The target is a bacterial DUF642 domain-containing protein.

Target sequence: MKNYLRTLVIPSLALAGMATAQTTPPELKFEVDRPEIGKPIFEETFEGGLRGHSAYAVEAFERWQVTEGTVNILRSPKQGIGGYLDLGGYTRNPGTFQTRLPLLFLPDTRYEVSFDSFSPNGKSNTAILEIGSRSLRIETHSKSPKRVTGTFTFAEATQARILFRGLGQNNVGVGIDNIRITPVH

Starting minibinder: MSRRRRYWYRVRVAGRTFMARARSADEAREIVERALRGEDYEALIESGRLIDIAEFERRAARR

The two are predicted to dock like this:
């Protein structure tokens, strides 16, 4: 197999009046790898930051921002409950919570999004997950967490934020935790 | 007879990041090397074989 990555580029002509001694271009150092199938491109467990405390009606958290309404980051370590997102924020104005930066989604690649969802107060709650033009309605009815999954592709290379939007009427909303996005087969 | 399947490769070079659709790491490197030298860049972008991350982000921000 011929290694054509070692092709030298030689400028065509020496020009009069200049030290145009054309040298081989400096070799660039390339780092090449493949994104791994099965390795998450995004994970969020809500365990970092805030010195381990809850935060109420936050405007930002780590890689996330709130663009409308209010959300909470809640923690209950003594009860064995790690951090989670509450999309209600303890207000009548449920929040929209999105990543500060978009992620790149490649066109011929299948992705799986997954997360835990639950109702922190046990009442029925709703939310929407949006990733670009894709959306997933989230309905919770119980304090017991349920793993939600969805798969998606895009026809073209797409930048999209991961966005959760709380809906409805309750000041305690949908609880979200352990978010993962993974390229899959 | 049969060709190897193409995959997306991440190529980092000179502080820039590209995604190149190629049959091997060597081909991905060569694709990006040609793009850095000029004339193949636009054709590679338009054919869907190359994504220049900074340029793609710039175009997406205009939406």
């Amino acid at each position: 197999m011929k290694n054509y990555l070692r092709t030298l580029v030689i400028p065509s002509l020496a020009l009069a009046g200049m030290a145009t001694a054309q040298t081989t271009p400096p070799e660039l150092k390339f780092e090449v790898d493949r994104p791994e199938i099965g390795k998450p491109i995004f994970e969020e467990t809500f365990e970092g930051g805030l010195r381990g405390h809850s935060a109420y009606a936050v405007e930002a958290f780590e890689r996330w921002q709130v663009t409308e309404g209010t959300v909470n980051i809640l923690r209950s370590p003594k009860q064995g409950i790690g951090g989670y997102l509450d999309l209600g924020g303890y207000t009548r104005n449920p929040g929209t919570f999105q990543t500060r930066l978009p992620l790149l989604f490649l066109p011929d690649t299948r992705y799986e999004v997954s997360f835990d969802s639950f109702s922190p107060n046990g009442k029925s709650n709703t939310a929407i997950l949006e990733i670009g033009s894709r959306s997933l309605r989230i309905e919770t009815h119980s304090k017991s967490p349920k793993r939600v999954t969805g798969t998606f592709t895009f026809a073209e290379a797409t930048q999209a934020r991961i966005l959760f939007r709380g809906l409805g009427q309750n000041n305690v909303g949908v609880g979200i935790d352990n978010i993962r996005i993974t390229p899959v087969h | 007879m049969s060709r190897r399947r193409r995959y997306w490769y991440r190529v980092r070079v000179a502080g820039r990041t590209f995604m190149a659709r190629a049959r091997s790491a060597d081909e991905a490197r060569e694709i990006v090397e040609r793009a850095l030298r000029g004339e193949d860049y636009e054709a590679l972008i338009e054919s869907g074989r190359l994504i220049d991350i900074a340029e793609f982000e710039r175009r997406a921000a205009r939406r």

Nothing here has been tested at the bench: the structures and all changes in binding are computed predictions.

## Variant 1

The mutations are p.Trp8Leu + p.Val11His + p.Asp26Ser. On the binder's first strand, Trp8 rests against target Leu106 and Pro107, and Val11 against target Phe30 and Val32. Asp26, in the first helix, has no steady contact.

Against the starting design, predicted binding is judged far worse. No reliable bound arrangement emerges. Shrinking Trp8 or placing a polar ring on a hydrophobic patch could each be responsible. The starting design remains the baseline.

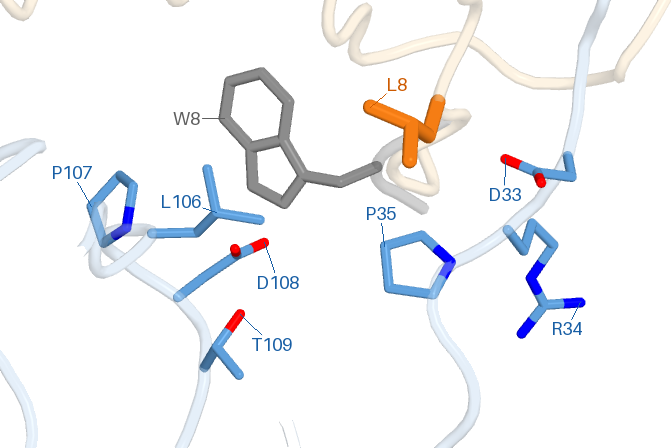
The p.Trp8Leu site near target Leu106 and Pro107, overlaid on the earlier pose, with the old side chain gray, the new one orange and target residues blue. In every panel, a dashed line is a polar contact in that particular model; the discussion ignores those that don't recur across predictions.

## Variant 2

Both mutations in p.Arg29Ile + p.Arg37Glu lie in the first helix. Arg29 touches target Phe30, while Arg37 has no lasting partner.

The modelled complex is about equally stable, and the baseline stands. Ile29 touches target Tyr4, Phe30 and Val32, and Glu37 meets target Leu8. Binder Arg12 and Glu33 gain salt bridges to target Glu31 and Arg6, respectively. These additions, many involving the target's N-terminal stretch, bring no clear benefit.

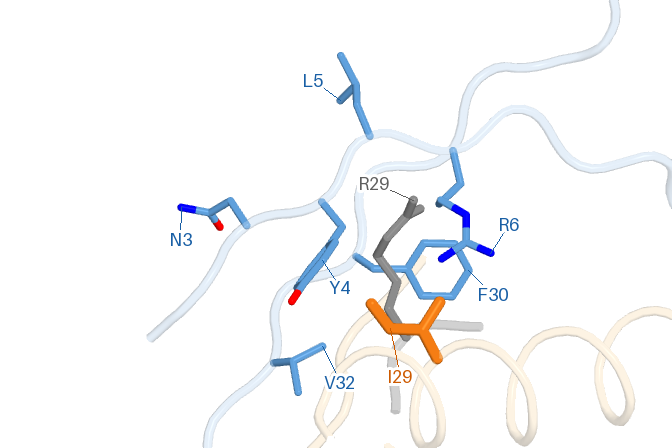
The p.Arg29Ile site with target Tyr4, Phe30 and Val32.

## Variant 3

The mutation p.Arg10Ile alters a first-strand residue that holds target Asp33 through both a backbone hydrogen bond and a salt bridge.

Predicted binding goes down, so the mutation is dropped. Ile10 keeps the backbone bond and touches target Pro35, while binder Arg12 takes over the salt bridge. Binder Met19 moves from target Pro35 to Leu104, and binder Phe56 loses target Leu104 and Thr158. The cost may lie in this repacking as well as in the lost charge.

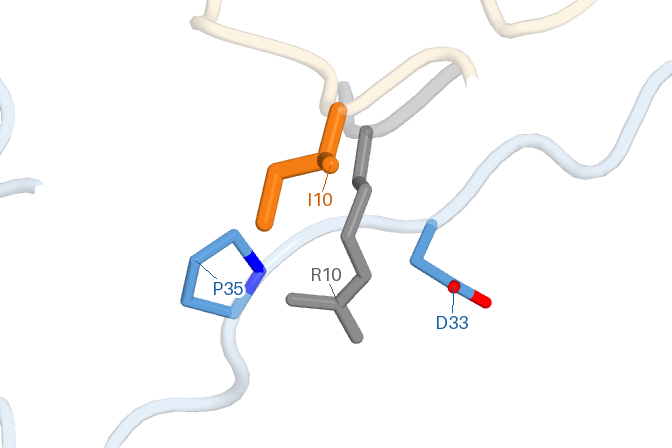
The p.Arg10Ile site with target Asp33 and Pro35.

## Variant 4

With p.Arg10Leu, a different hydrophobic residue replaces the arginine paired with target Asp33.

This variant is predicted to bind less tightly than the baseline and is set aside. The backbone bond survives, but the salt bridge goes, and binder Met19 again loses target Pro35. Leucine gains no packing, so it seems to offer nothing in exchange for the charge.

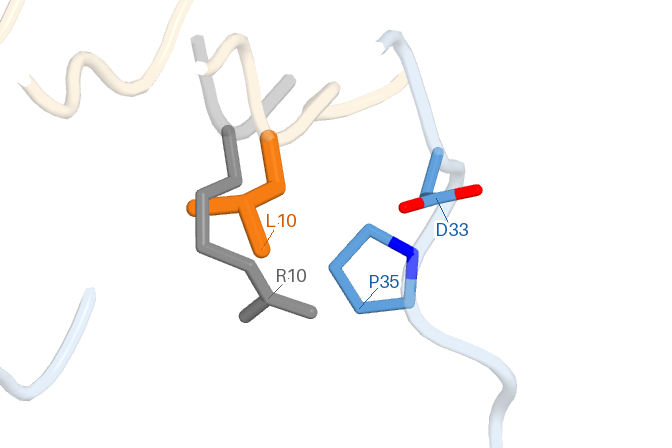
The p.Arg10Leu site with target Asp33 and Pro35.

## Variant 5

On the second strand, p.Met19Val shortens a side chain that lies against target Pro35 and Leu106.

One would expect this variant to bind more tightly, and it becomes the baseline. Val19 retains only Leu106. Binder Arg10 now reaches target Leu104 and binder Ile53 reaches target Gln159, while binder Phe56 leaves target Leu104, Ala157 and Thr158. Valine favors strands, and its compactness may let neighboring side chains settle better.

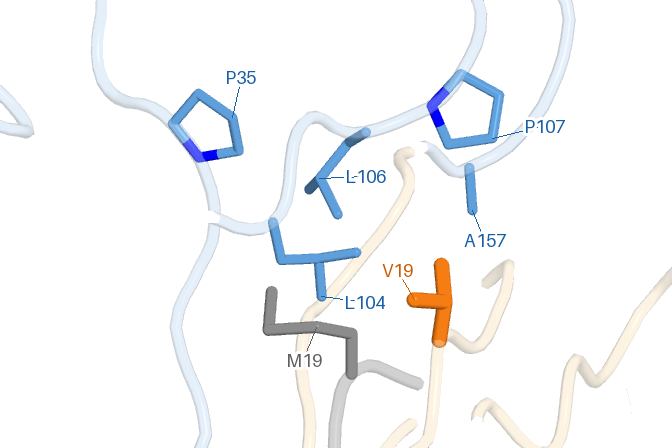
The p.Met19Val site with target Pro35, Leu104 and Leu106.

## Variant 6

The pair p.Tyr9Gln + p.Val19Phe changes first-strand Tyr9, which lies against target Val32 and Arg34, and Val19, which touches target Leu106.

Predicted binding is judged far worse than the baseline's, and neither mutation is kept. The binder shifts on the target. Gln9 retains only Arg34, and Phe19 spans Leu104 and Leu106, while the contacts gained by binder Arg10 and Ile53 in variant 5 disappear. Lost aromatic cover at position 9 and crowding at 19 are both plausible causes.

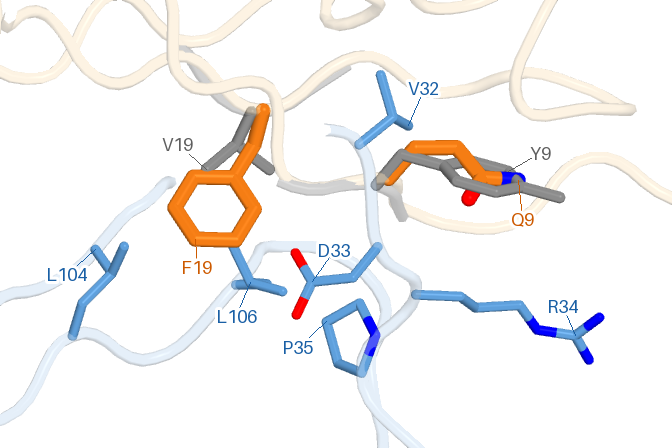
The p.Val19Phe and p.Tyr9Gln sites with target Val32, Arg34, Leu104 and Leu106, the old binder overlaid on the new pose.

## Variant 7

The mutation p.Arg29Gln puts a shorter, neutral side chain where the first helix meets target Phe30.

The modelled complex is far less stable, and Arg29 stays. Gln29 still touches Phe30, so the contacts do not explain the drop.

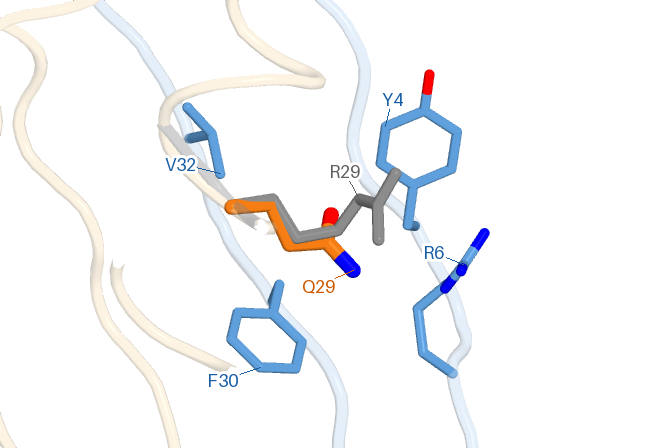
The p.Arg29Gln site with target Phe30 and Val32, the old binder overlaid on the new pose.

## Variant 8

One helical turn along, p.Glu33Arg reverses the charge of another binder residue resting on target Phe30.

Predicted binding goes down, leaving the baseline unchanged. Arg33 keeps the Phe30 contact, and binder Phe56 gains one with target Gln159. Neither observation accounts for the decline.

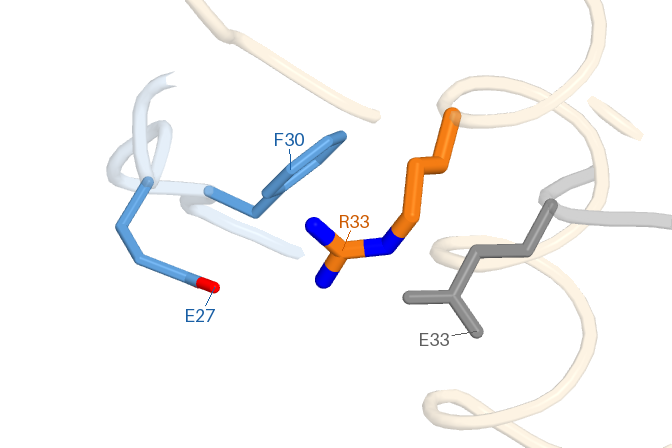
The p.Glu33Arg site with target Glu27 and Phe30.

## Variant 9

This variant combines p.Val11Gln + p.Arg29Met + p.Glu57Lys. Val11 sits on target Phe30 and Val32, Arg29 touches Phe30, and Glu57, in the third helix, only grazes target Gln159.

Together, the mutations are predicted to weaken binding greatly, and all are discarded. The binder has no dependable placement. As in variant 1, a polar residue replaces Val11 at a hydrophobic patch, which makes it a suspect, though neither variant isolates it.

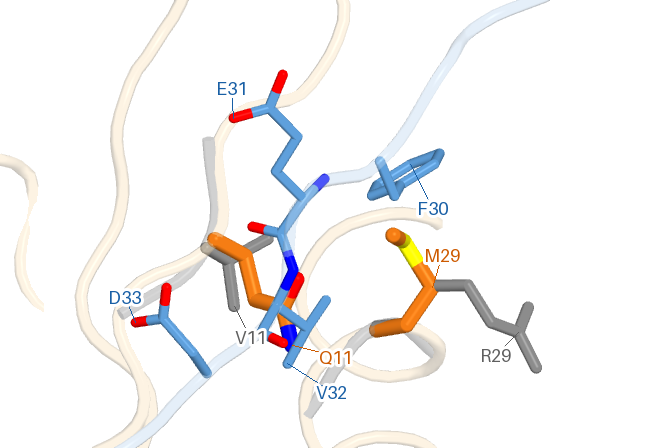
The p.Arg29Met and p.Val11Gln sites with target Phe30 and Val32, overlaid on the earlier pose.

## Variant 10

In p.Trp8Ile + p.Phe56Tyr + p.Glu57Gln, the tryptophan covering target Leu106 and Pro107 changes along with two third-helix residues. In the baseline, Phe56 leans on target Glu156, and Glu57 brushes target Gln159.

One would expect far weaker binding, so the baseline holds. No convincing complex is found. Isoleucine probably cannot replace a broad indole ring against proline, but the helix mutations may contribute too.

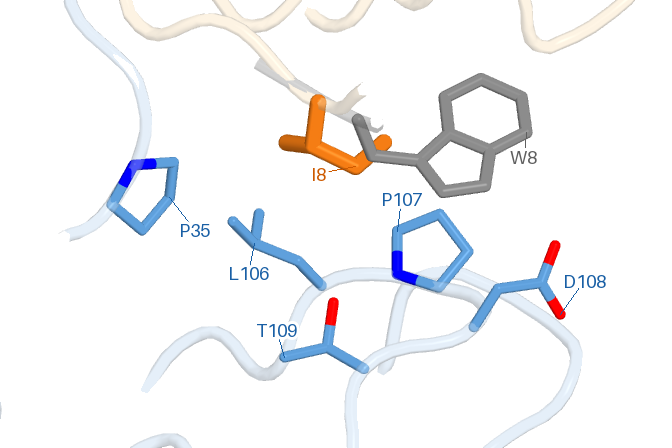
The p.Trp8Ile site with target Leu106 and Pro107.

## Variant 11

The mutations are p.Arg12Thr + p.Arg63Tyr. First-strand Arg12 makes a backbone hydrogen bond and a salt bridge with target Glu31. The C-terminal Arg63 has no steady contact.

Predicted binding is judged far worse, and the pair is not kept. Thr12 preserves the backbone bond but cannot form the salt bridge, Tyr63 finds no partner, and binder Ile53 loses target Gln159. Removing positive charge near target Glu31 and Asp33 may matter, although position 12 is not tested alone.

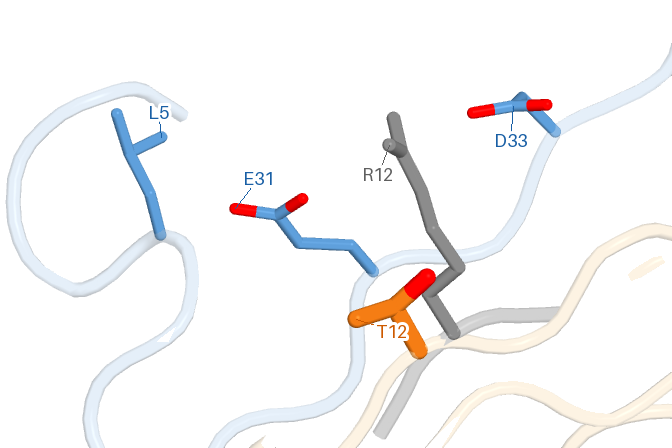
The p.Arg12Thr site with target Glu31 and Asp33.

## Variant 12

The combination p.Tyr7Asp + p.Trp8Val + p.Glu33Val replaces first-strand Tyr7, which lies along target Arg34, and Trp8, which covers target Leu106 and Pro107. Helical Glu33 touches target Phe30.

The complex is predicted to be far less stable, and the baseline stays. The binder's position cannot be established. Losing adjacent aromatic rings is a likely cause. Each Trp8 replacement so far has ended this way, though always alongside other mutations.

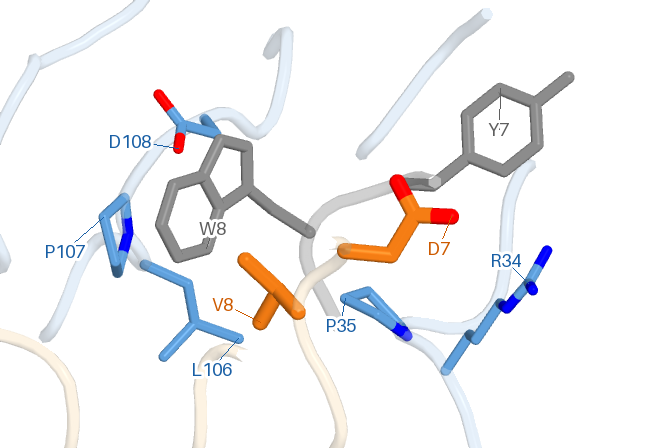
The p.Trp8Val and p.Tyr7Asp sites with target Arg34, Leu106 and Pro107.

## Variant 13

The pair p.Glu33Arg + p.Ala60Arg revisits the charge reversal beside target Phe30 and changes a third-helix alanine that has no steady contact in the baseline.

Predicted binding goes up, and both mutations enter the baseline. Arg33 still touches Phe30, and Arg60 has no consistent partner. Variant 8 differs only in lacking Arg60, so that residue makes the difference when Arg33 is present. The contacts do not show why, though longer-range attraction to acidic target residues is possible.

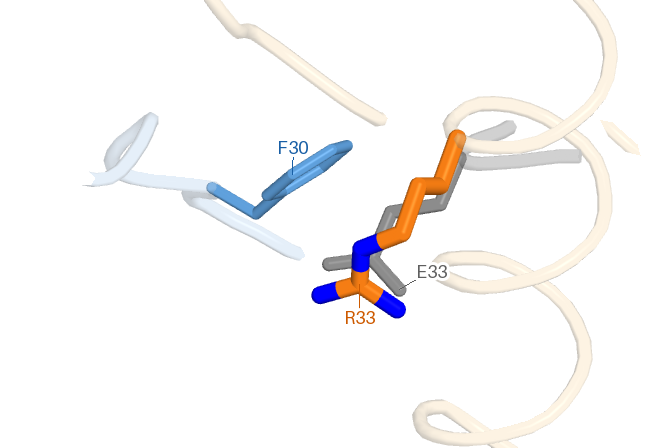
The p.Glu33Arg site with target Phe30.

## Variant 14

The mutation p.Val32Leu enlarges a residue in the binder's first helix that sits against target Phe30.

Taken alone, it is expected to weaken binding greatly, and valine stays. No trustworthy bound structure results. Leucine is also hydrophobic, so shape is the likelier problem: its longer reach may crowd Phe30 or the binder's own core.

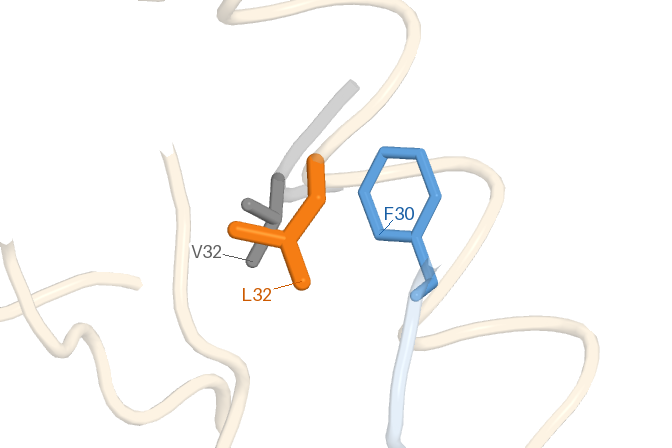
The p.Val32Leu site with target Phe30, overlaid on the earlier pose.

## Variant 15

With p.Arg10Asn, a short polar residue replaces an arginine that now lies against target Leu104 while keeping its backbone bond and salt bridge to target Asp33.

One would expect far weaker binding, and the mutation is dropped. The binder finds no reliable placement. Asparagine offers neither charge nor much hydrophobic surface, and its low strand preference may disturb the backbone pairing.

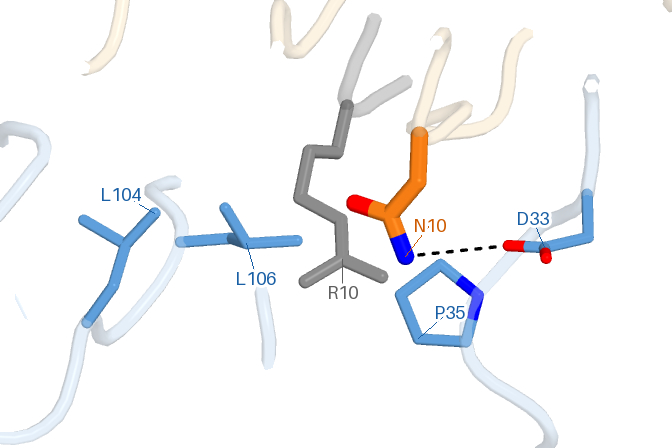
The p.Arg10Asn site with target Asp33, Pro35, Leu104 and Leu106.

## Variant 16

This variant is p.Arg10Ile + p.Arg29Gln + p.Phe56Leu. Arg10 engages target Asp33 and Leu104, Arg29 touches target Phe30, and Phe56 only skims target Glu156 and Ala157.

Predicted binding is judged better, and all three mutations enter the baseline. Ile10 keeps the backbone bond and nestles among target Pro35, Leu104 and Leu106. Gln29 stays on Phe30, and Leu56 settles on Ala157. Binder Trp8 gains a hydrogen bond to the backbone of target Pro107, and binder Ile51 touches Pro107 and Ala157. The salt bridges from binder positions 10 and 12 are gone.

Ile10 and Gln29 each lowered predicted binding alone on earlier baselines, so context matters. The smaller Val19 and Leu56 may allow closer hydrophobic packing around Ile10, but no single mutation can be credited.

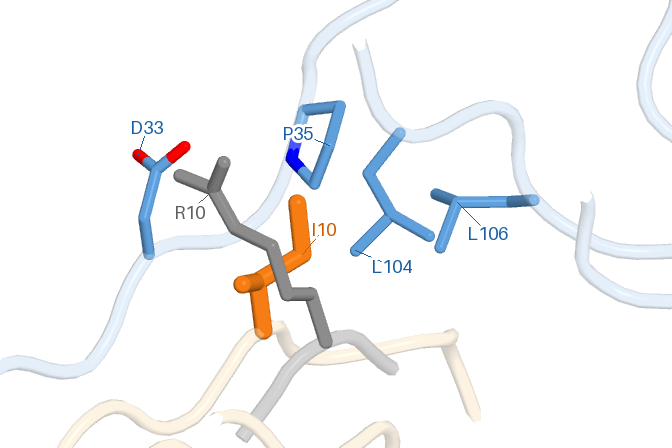
The p.Arg10Ile site with target Asp33, Pro35, Leu104 and Leu106.

## Variant 17

The mutations p.Val19Leu + p.Arg33Ile change the second-strand residue on target Leu106 and a first-helix residue on target Phe30.

The modelled complex is about equally stable, so the baseline is retained. Ile33 keeps Phe30, and Leu19 adds target Leu104. However, binder Ile10 loses Leu106, and both the Trp8 hydrogen bond and the Ile51 contact with target Pro107 disappear. The gains and losses may cancel.

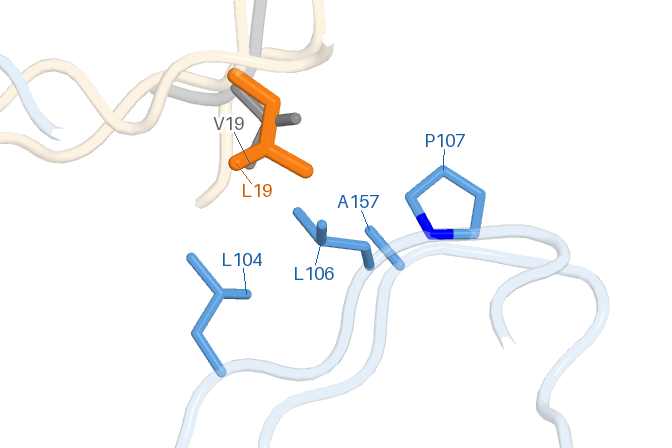
The p.Val19Leu site with target Leu104, Leu106 and Pro107.

## What the predictions favor

The best design is variant 16, which carries p.Arg10Ile + p.Met19Val + p.Arg29Gln + p.Glu33Arg + p.Phe56Leu + p.Ala60Arg. It is predicted to bind far better than the starting design, with a confidently modelled interface.

Final sequence: MSRRRRYWYIVRVAGRTFVARARSADEAQEIVRRALRGEDYEALIESGRLIDIAELERRRARR

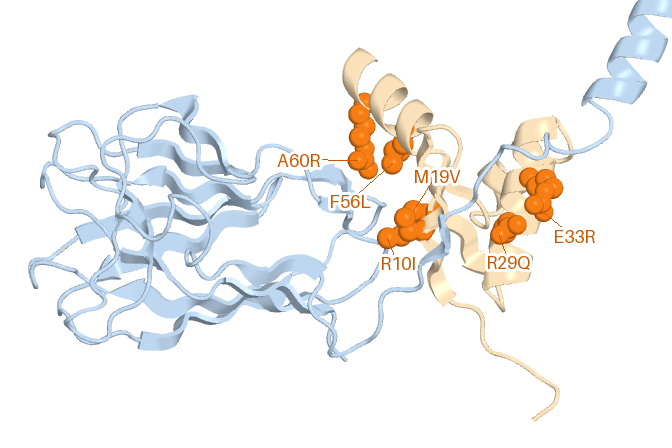
The final complex, with the target pale blue, the binder pale orange and side chains that differ from the start as orange spheres.

The predictions favor a binder strand paired with the target's, with backbone hydrogen bonds from binder positions 10 and 12 to target Asp33 and Glu31. Along that strand, they favor keeping the aromatics: Tyr7 and Tyr9 against target Arg34, and Trp8 over target Leu106 and Pro107. Arg12 is worth retaining, although its salt bridge appears dispensable.

Target Phe30 is cradled by binder Val11, Val13 and Val32, with positions 29 and 33 alongside. Compact hydrophobic residues suit this patch, while the preferences at 29 and 33 depend on the rest of the sequence.

At target Pro35, Leu104 and Leu106, the favored arrangement is binder Ile10 with Val19, and Leu56 nearby on target Ala157. Without that context, arginine does better at position 10. Binder Ile51 and Ile53 extend the hydrophobic packing, and in the final model Arg60 forms a salt bridge with target Glu156 and a hydrogen bond to the Ala157 backbone.

The clearest substitutions to avoid are leucine at binder position 32 and asparagine at 10. Evidence from combined mutations also argues against polar residues at 11, smaller ones at 8 and phenylalanine at 19. Throughout, the predictions favor neighboring side chains that fit together, and added contacts alone do not ensure a gain.